# Substitutions in a minibinder against an Evansella YpoC family protein

Target, a YpoC family protein from Evansella: MDRRIVSVPPDFHLEPFYKAGDTAELKEDLHSIKEIWQNGHFLSDIAFIYNKNGPLFTPWDNSEEVSKLAYGLWREEGRPQLEDLFKVRNKTEARPLIIMYTAIYIQVMHWVNRQPVKSLQGVTETVSAFQYAPLNVSDRLQYIISSPNQFHAFITLNELYIESGKKWAVFLMKNK

Starting binder, 71 residues: MSEFEKWKEYQKERKKENKEFFKEALKVLKEYKKNGASKEDIEWFIDVFEPGWYSNDELFDEFLKEAKKLL

Predicted complex (target, then binder):
């Protein structure tokens, strides 16, 4: 059982996800991608950097299942939770959920294209270049990242999940 | 440009993109059916399109009509 604290690589230094000096805990005993997502941002991609020569969990090699799980998690848990929080104007608890689901969205956009997230530097432009990227996704992601506690950030994120969820399904079936 | 004009521009571009996407999605779904997809698999595929999102969208209505024939 290997639980390992690593320095977050400079390529992943993008607020609100990580800043210089941050660490991430890599846990081999997590049993599902949902548990991994709930334990920190971009952990599978960071683990790949640190474990290239060892046993690797590579969700980008199982992107159909992972994209279904991500969309399902958003629709069944994230969206309802955020709706309830904004009904009572609880931006404080909404913020970390918006950040987590934005990280998941960025991951799945890469993973559907069979690649890990290698860097968050310029990531909104990287996402916009993928096949089936939503209209104006670069500006929409930049807004969410800059204002992750706002109701409009939640609305924008929901629109991205709805637009991308169907595109992930089509893209993966077409390329199977 | 007013907020209303920005909204109209966004909807126009989204409709153009959706026209090509729904056409391709239907093609992919037909191939999925030919390859042995179950009724439940087809229903799941339709469900990820969140039909309520496309209220009053004639392109989506045509997609939905054709997709349901595969059930």
């Amino acid at each position: 059982m290997d639980r390992r604290i690593v320095s977050v690589p400079p390529d992943f230094h993008l607020e609100p996800f990580y800043k210089a000096g941050d660490t991430a805990e890599l846990k081999e005993d997590l049993h599902s991608i949902k548990e991994i997502w709930q334990n920190g941002h971009f952990l599978s991609d960071i683990a790949f950097i640190y474990n290239k020569n060892g046993p690797l969990f590579t969700p980008w090699d199982n992107s159909e299942e992972v994209s279904k799980l991500a969309y399902g998690l958003w629709r069944e848990e994230g969206r309802p939770q955020l709706e309830d929080l904004f009904k009572v104007r609880n931006k404080t608890e909404a913020r970390p959920l918006i950040i987590m689901y934005t990280a998941i969205y960025i991951q799945v956009m890469h993973w559907v294209n069979r690649q890990p997230v290698k860097s968050l530097q310029g990531v909104t432009e990287t996402v916009s270049a993928f096949q089936y990227a939503p209209l104006n996704v670069s500006d929409r992601l930049q807004y969410i990242i800059s204002s992750p506690n706002q109701f409009h950030a939640f609305i924008t994120l929901n629109e991205l999940y709805i637009e991308s969820g169907k595109k992930w399904a089509v893209f993966l079936m077409k390329n199977k | 440009m007013s907020e209303f004009e920005k909204w109209k521009e966004y909807q126009k571009e989204r409709k153009k993109e959706n026209k090509e996407f729904f056409k391709e999605a239907l093609k992919v779904l037909k191939e999925y059916k030919k390859n042995g997809a179950s009724k439940e698999d087809i229903e799941w595929f339709i469900d990820v399109f969140e039909p309520g999102w496309y209220s009053n969208d004639e392109l989506f209505d045509e997609f939905l009509k054709e997709a349901k024939k595969l059930l």

The site centred on a target helix that presented nonpolar Ala169, Val170 and Met173 among Lys166, Lys167 and Lys174. From its first helix, the starting binder laid Phe21, Val28 and Tyr32 along this surface, while Glu17 and Glu24 paired with target lysines. Its second helix added packing from Trp44, Phe45, Val48 and Phe49, and salt bridges to target Arg75 and Arg79.

All structures and binding outcomes here were computed, and none was measured. Each mutant was compared with its parent, the best design up to that point.

## Glu24Phe/Val28Leu

Glu24Phe/Val28Leu ranked far lower than the starting design. Binder Glu24 had formed a hydrogen bond to target Tyr132 and a salt bridge to Lys174, while binder Val28 lay against target Met173 and Lys174. The mutant could not be placed reliably, so its contacts were unknown. Phenylalanine could supply neither polar interaction, a plausible cost, though the larger leucine may have contributed.

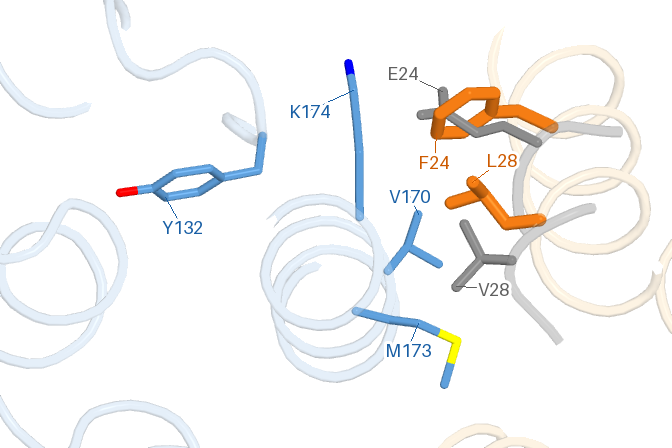
Glu24Phe and Val28Leu near target Tyr132, Met173 and Lys174, with old side chains gray, new ones orange and target residues blue. Throughout, dashed lines are the polar contacts of just the one model drawn; the description keeps to bonds found in a majority of the models.

## Val48Ile/Trp53Asn

The predicted effect of Val48Ile/Trp53Asn was positive, and this mutant became the parent. Binder Ile48 kept valine's contact with target Lys166 and, being one carbon larger, also reached Tyr71. Binder Trp53 had rested on target Glu159 and Ile162, whereas asparagine only grazed Ile162. Fuller packing at position 48 may have outweighed that loss, but the substitutions were not tested separately.

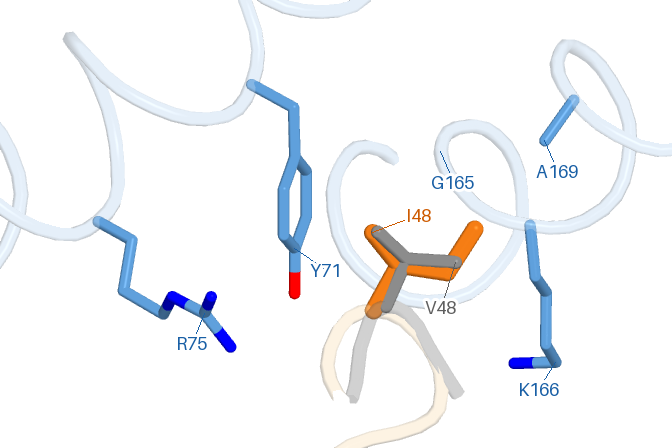
Val48Ile beside target Tyr71, Gly165 and Lys166.

## Phe49Leu/Glu50Asp

Phe49Leu/Glu50Asp was predicted to be harmful and was dropped. Binder Leu49 still met target Lys166. The shorter Asp50, however, lost glutamate's hydrogen bond to target Tyr71 and its salt bridges to Arg75 and Arg79. New contacts from binder Tyr54 to target Arg79 and Glu83 apparently could not make up for the reduced reach, the missing ring, or both.

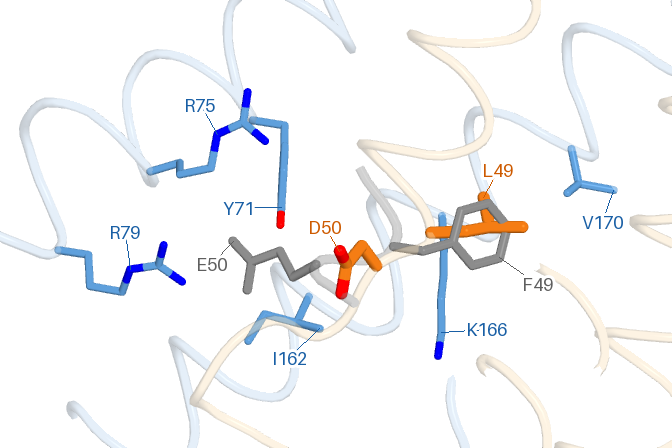
Phe49Leu and Glu50Asp with target Tyr71, Arg75, Arg79 and Lys166.

## Phe21Tyr/Phe49Gln

By the score, Phe21Tyr/Phe49Gln was inferior to the parent. Binder Tyr21 gained a hydrogen bond to the backbone of target Lys166 but stopped packing against Lys167. Binder Gln49 only brushed the target Lys166 that phenylalanine had covered, and binder Glu50 lost its bond to target Tyr71. Exchanging nonpolar contact for polar groups seemed a poor trade here.

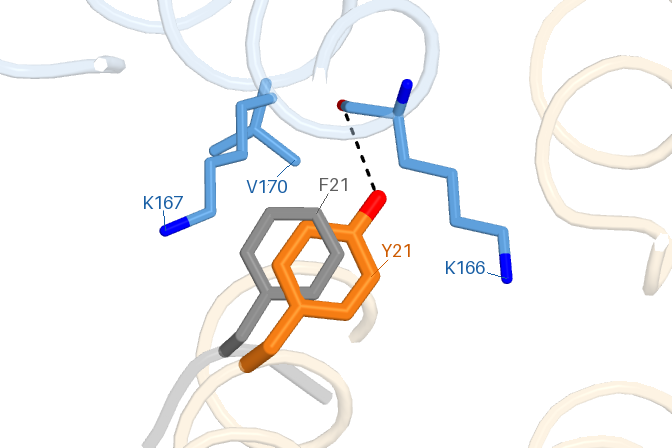
Phe21Tyr next to target Lys166, Lys167 and Val170.

## Arg14Gln/Phe21Leu

Arg14Gln/Phe21Leu ranked higher and was carried forward. Binder Leu21 covered target Lys166, Lys167 and Val170 as phenylalanine had, suggesting that no ring was needed there. Binder Gln14 touched the target only lightly, like arginine, but removed a positive charge near target Arg140. Elsewhere, binder Phe49 gained contact with target Val170, while binder Glu50 lost its bonds to target Tyr71 and Arg79. Either substitution could have been responsible.

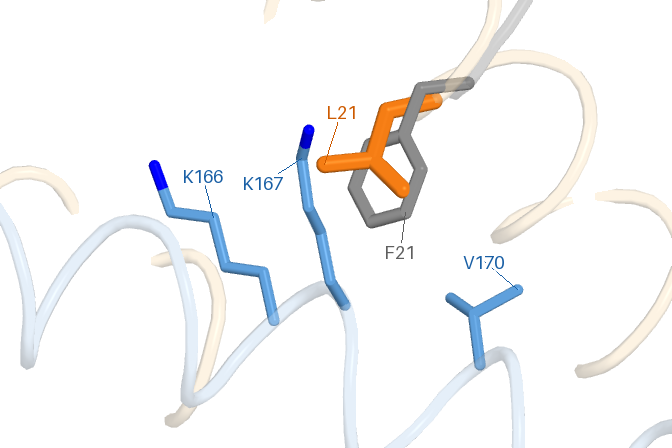
Phe21Leu against target Lys166, Lys167 and Val170.

## Glu17Asp/Asp41Glu

Glu17Asp/Asp41Glu was predicted to be helpful, and both substitutions were kept. Binder Asp17 preserved the salt bridge to target Lys167 and added packing against Leu135, which binder Tyr10 gave up. Neither acid at binder position 41 held a lasting contact, although nearby Trp44 gained one with target Ala169. The shorter acid at 17 may have fitted more closely beside the target loop.

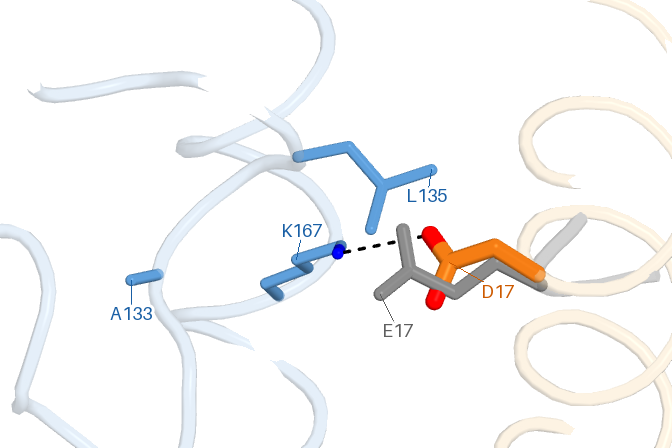
Glu17Asp with target Ala133, Leu135 and Lys167.

## Glu13His/Gln14Phe/Glu41Asp

Glu13His/Gln14Phe/Glu41Asp had a negative predicted effect. Binder Phe14 lay against target Glu163, whereas glutamine had lain against Leu135. Binder position 13 stayed marginal and 41 stayed off the target. A nonpolar ring beside a carboxylate may have been unfavorable, but the contacts did not single out a cause.

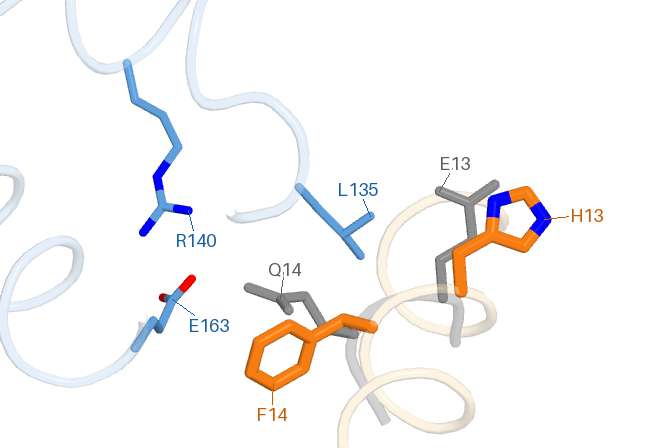
Glu13His and Gln14Phe near target Leu135, Arg140 and Glu163.

## Tyr10Phe/Phe49Gln

Tyr10Phe/Phe49Gln was far inferior by the score. Binder residue 10 shifted from target Asn136 to Arg140. Binder Gln49 retained contact with target Lys166 but lost Val170, and binder Ile48 came away from that lysine. Hydrogen bonds gained to target Tyr71 and Arg75 apparently did not offset the thinner nonpolar packing.

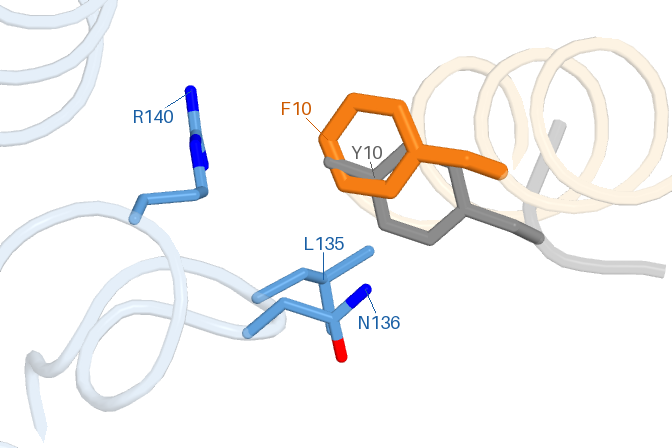
Tyr10Phe beside target Leu135, Asn136 and Arg140.

## Tyr10Phe/Phe49Gln/Asp57Gln

Tyr10Phe/Phe49Gln/Asp57Gln ranked far below the parent. Binder Phe10 spread across target Leu135, Asn136 and Arg140, while binder loop position 57 had no stable contact before or after. Again, binder residues 49 and 48 lost target Val170 and Lys166 respectively, which pointed to that patch as the likely problem.

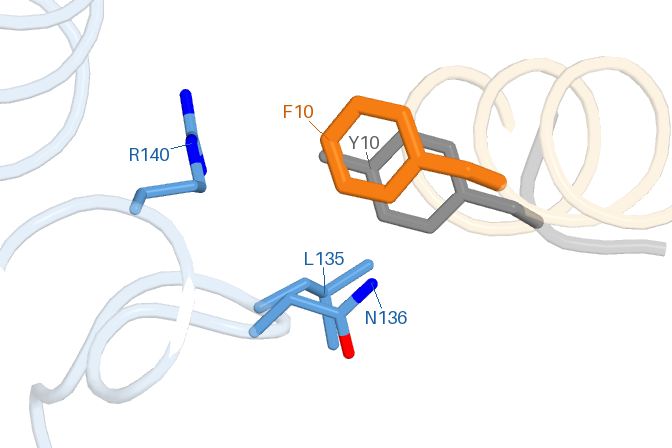
Tyr10Phe with target Leu135, Asn136 and Arg140.

## Tyr10Phe/Phe49Gln/Pro51Ala

Tyr10Phe/Phe49Gln/Pro51Ala was predicted to be harmless, ranking about level with the parent, which was retained. Binder Phe10 met target Leu135 and Asn136. Binder Gln49 still lacked target Val170, but it now hydrogen-bonded to target Lys166, as did binder Asn53 and the backbone of Ala51. Proline had made no lasting contact.

Only Pro51Ala separated this mutant from Tyr10Phe/Phe49Gln, so it accounted for the recovery. Removing the proline ring may have freed the backbone to settle around the lysine.

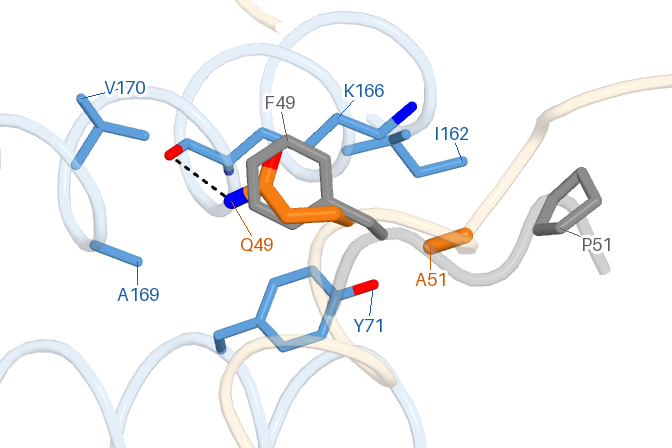
Phe49Gln and Pro51Ala near target Tyr71, Lys166 and Val170.

## Phe49Gln/Lys68Arg

The predicted effect of Phe49Gln/Lys68Arg was strongly negative. Binder position 68, in the third helix, did not engage the target with either side chain. Binder Gln49 bonded to the backbone of target Lys166 but lost Val170, and binder Ile48 moved from target Lys166 to Gly165. Loss of the phenyl ring was the likelier cause.

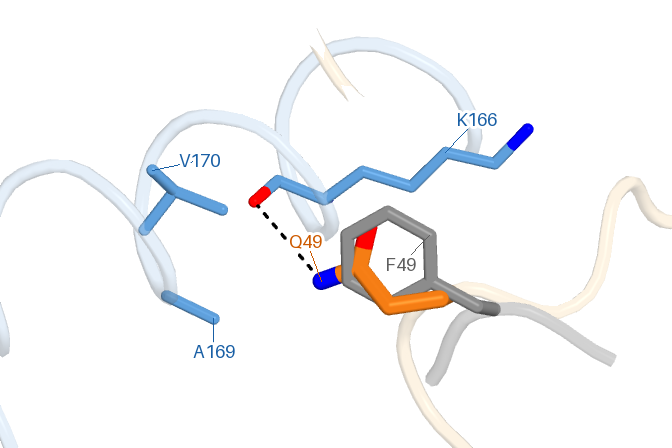
Phe49Gln beside target Lys166, Ala169 and Val170.

## Tyr10Phe/Phe49Gln/Lys68Arg

Tyr10Phe/Phe49Gln/Lys68Arg was predicted to be very harmful. Binder Phe10 added contacts with target Leu135 and Arg140, binder Glu24 bonded to target Tyr132, and binder Arg68 stayed outside the interface. These gains seemed unable to compensate for binder residues 49 and 48 once more leaving target Val170 and Lys166.

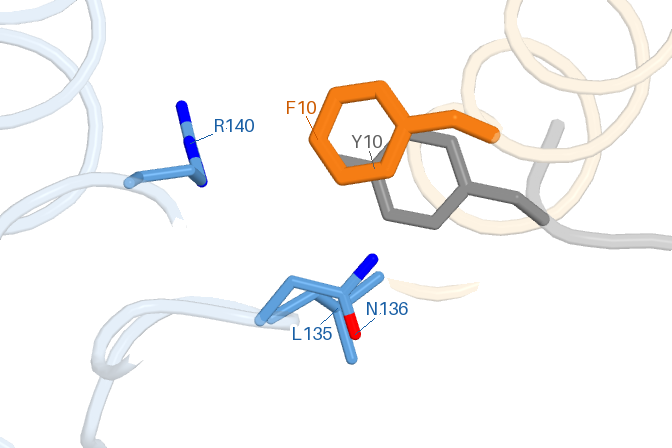
Tyr10Phe alongside target Leu135, Asn136 and Arg140.

## Asp47Ser/Phe49Leu

Asp47Ser/Phe49Leu ranked lower than the parent. Serine removed the binder's salt bridge to target Arg75. Binder Leu49 reached target Lys166 but not Val170, and binder Ile48 slid from target Lys166 to Ala169. Leucine may have been too small to span the patch, although the lost charge pair could equally have explained the result.

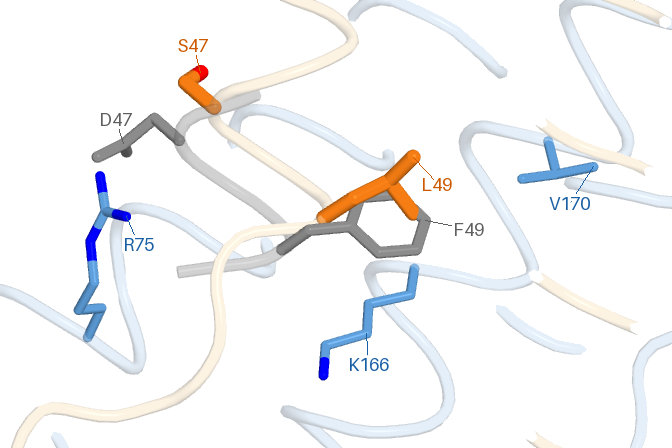
Asp47Ser and Phe49Leu with target Arg75, Lys166 and Val170.

## Asp17Pro/Leu21Lys/Ala25Pro

By the score, Asp17Pro/Leu21Lys/Ala25Pro was far inferior. No dependable model of the complex emerged. In the parent, binder Asp17 had paired with target Lys167, binder Leu21 had covered target Lys166, Lys167 and Val170, and binder Ala25 had skimmed that valine. Two prolines probably disrupted the first helix, and the new lysine would have faced like charges.

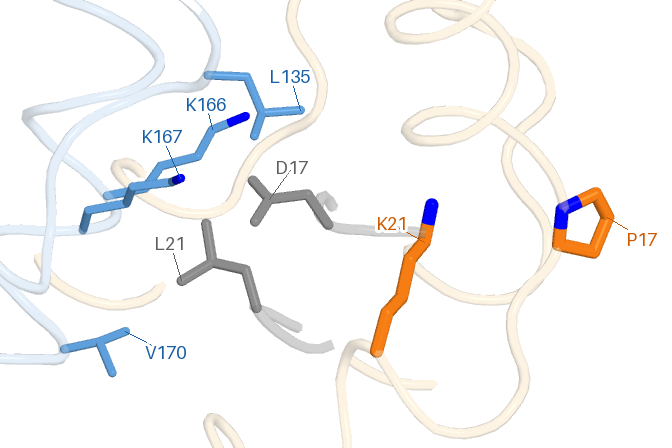
Asp17Pro and Leu21Lys, overlaid on the parent's pose, near target Leu135, Lys166, Lys167 and Val170.

## Tyr10Phe/Tyr32Ala/Pro51Ala

Tyr10Phe/Tyr32Ala/Pro51Ala was superior by the score and became the parent. Binder Phe10 contacted target Leu135 as well as Asn136. Binder Ala32 stayed against target Met173 but lost tyrosine's hydrogen bond to Lys176, which now paired with binder Glu41. Binder Ala51 lightly met target Tyr71 and Arg75, and binder Glu24 gained a bond to target Tyr132, though Leu21 lost target Val170. The earlier recovery made Pro51Ala a plausible contributor, but its share here was not isolated.

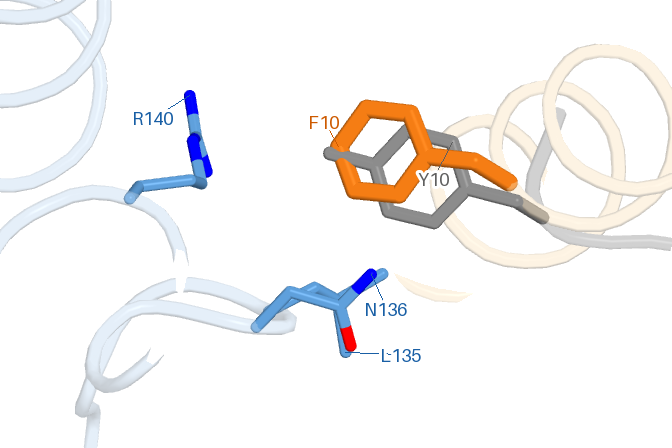
Tyr10Phe near target Leu135, Asn136 and Arg140.

## Glu13Lys/Glu41Asp/Phe45Tyr

The predicted effect of Glu13Lys/Glu41Asp/Phe45Tyr was roughly neutral, so the parent stood. Binder Tyr45 covered target Ala169, Val170 and Met173 just as phenylalanine had, and binder position 13 remained peripheral. Binder Asp41 kept the salt bridge to target Lys176 but sat near the like charge of target Glu64. The largely preserved contacts were consistent with the similar ranking.

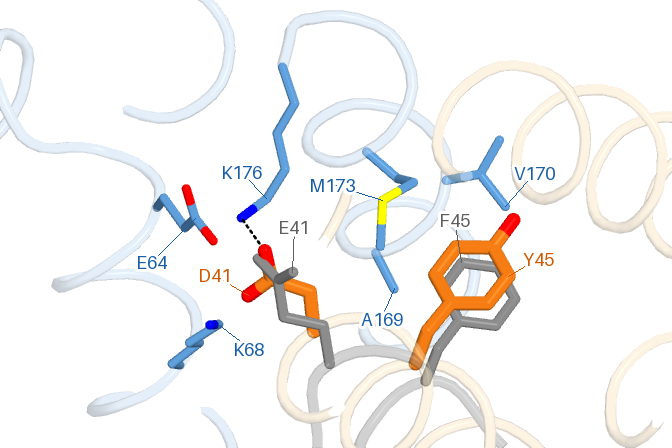
Glu41Asp and Phe45Tyr with target Glu64, Ala169, Val170, Met173 and Lys176.

## Gln14Asn/Glu41Val/Asp47Lys

Gln14Asn/Glu41Val/Asp47Lys was predicted to be harmful. The shorter binder Asn14 kept only a slight contact with target Leu135, while binder Val41 and Lys47 forfeited the salt bridges to target Lys176 and Arg75. Poorer charge matching with this basic surface was a likely reason.

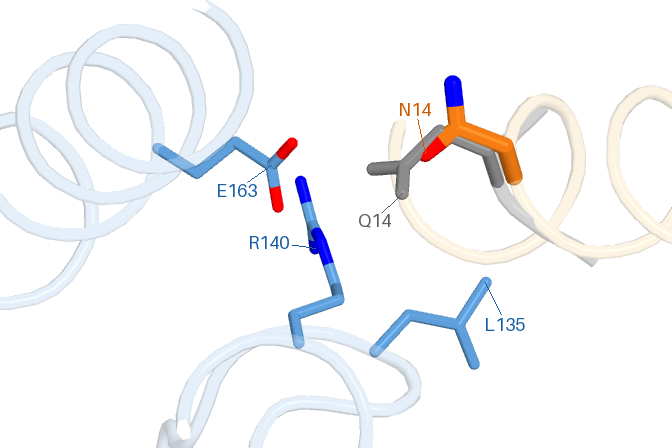
Gln14Asn beside target Leu135, Arg140 and Glu163.

## Leu21Val/Glu24Ala

Leu21Val/Glu24Ala ranked lower and was not kept. Binder Val21 held target Lys167 but no longer reached Lys166. Binder Ala24 lost the hydrogen bond to target Tyr132 and the salt bridge to Lys174, and only grazed Val170. Both side chains appeared too short for their former partners.

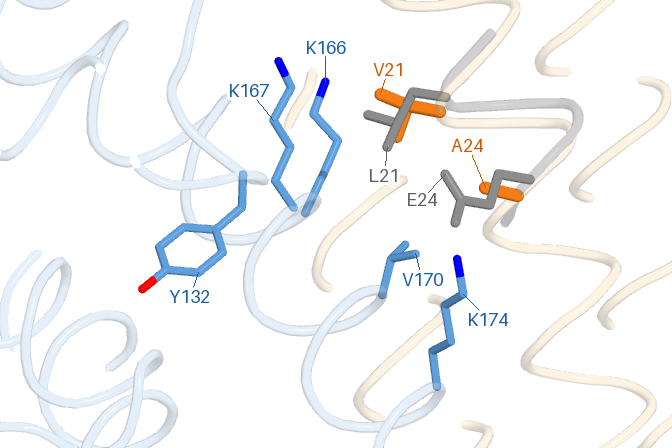
Leu21Val and Glu24Ala with target Tyr132, Lys166, Lys167 and Lys174.

## The resulting design

The best design was the Tyr10Phe/Tyr32Ala/Pro51Ala mutant, which also inherited Val48Ile/Trp53Asn, Arg14Gln/Phe21Leu and Glu17Asp/Asp41Glu. It ranked far higher than the start, and its interface was predicted with confidence.

Final binder: MSEFEKWKEFQKEQKKDNKELFKEALKVLKEAKKNGASKEEIEWFIDIFEAGNYSNDELFDEFLKEAKKLL

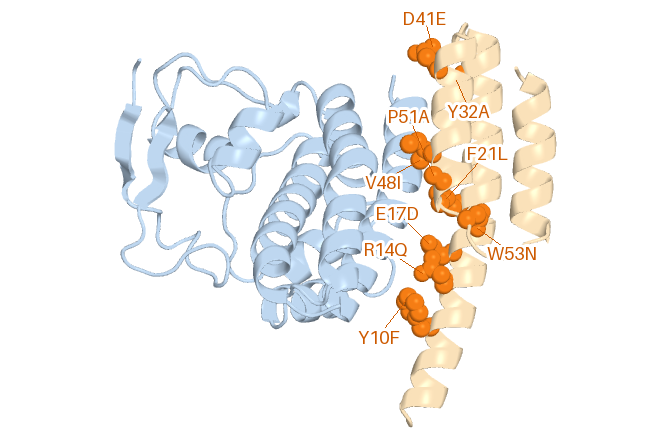
The final complex, with the target pale blue, the binder pale orange and side chains that differ from the start as orange spheres.

## What the predictions favored

The predictions favored a nonpolar binder face over the target helix from Lys166 to Met173, supplied by binder Leu21, Val28, Trp44, Phe45, Ile48 and Phe49. Lysine's long hydrocarbon stem probably explained why the target lysines served as packing surfaces. Binder position 49 appeared to need a large nonpolar side chain spanning target Lys166 and Val170. It was never changed alone, but every mutant with leucine or glutamine there ranked lower, except the one carrying Pro51Ala. Leucine sufficed at binder position 21, and tyrosine seemed tolerated at 45.

Around this core, the favored design placed acids opposite basic groups: binder Asp17, Glu24, Glu41 and Asp47 paired with target Lys167, Lys174, Lys176 and Arg75 respectively. Binder Phe10 and Gln14 covered the target loop at Leu135, and alanine appeared preferable to proline at binder position 51.

Judging from these combined substitutions, the changes to avoid in the binder were removing the acids at 24 and 47, giving up the ring at 49, making position 21 smaller than leucine or positively charged, and putting proline into the first helix.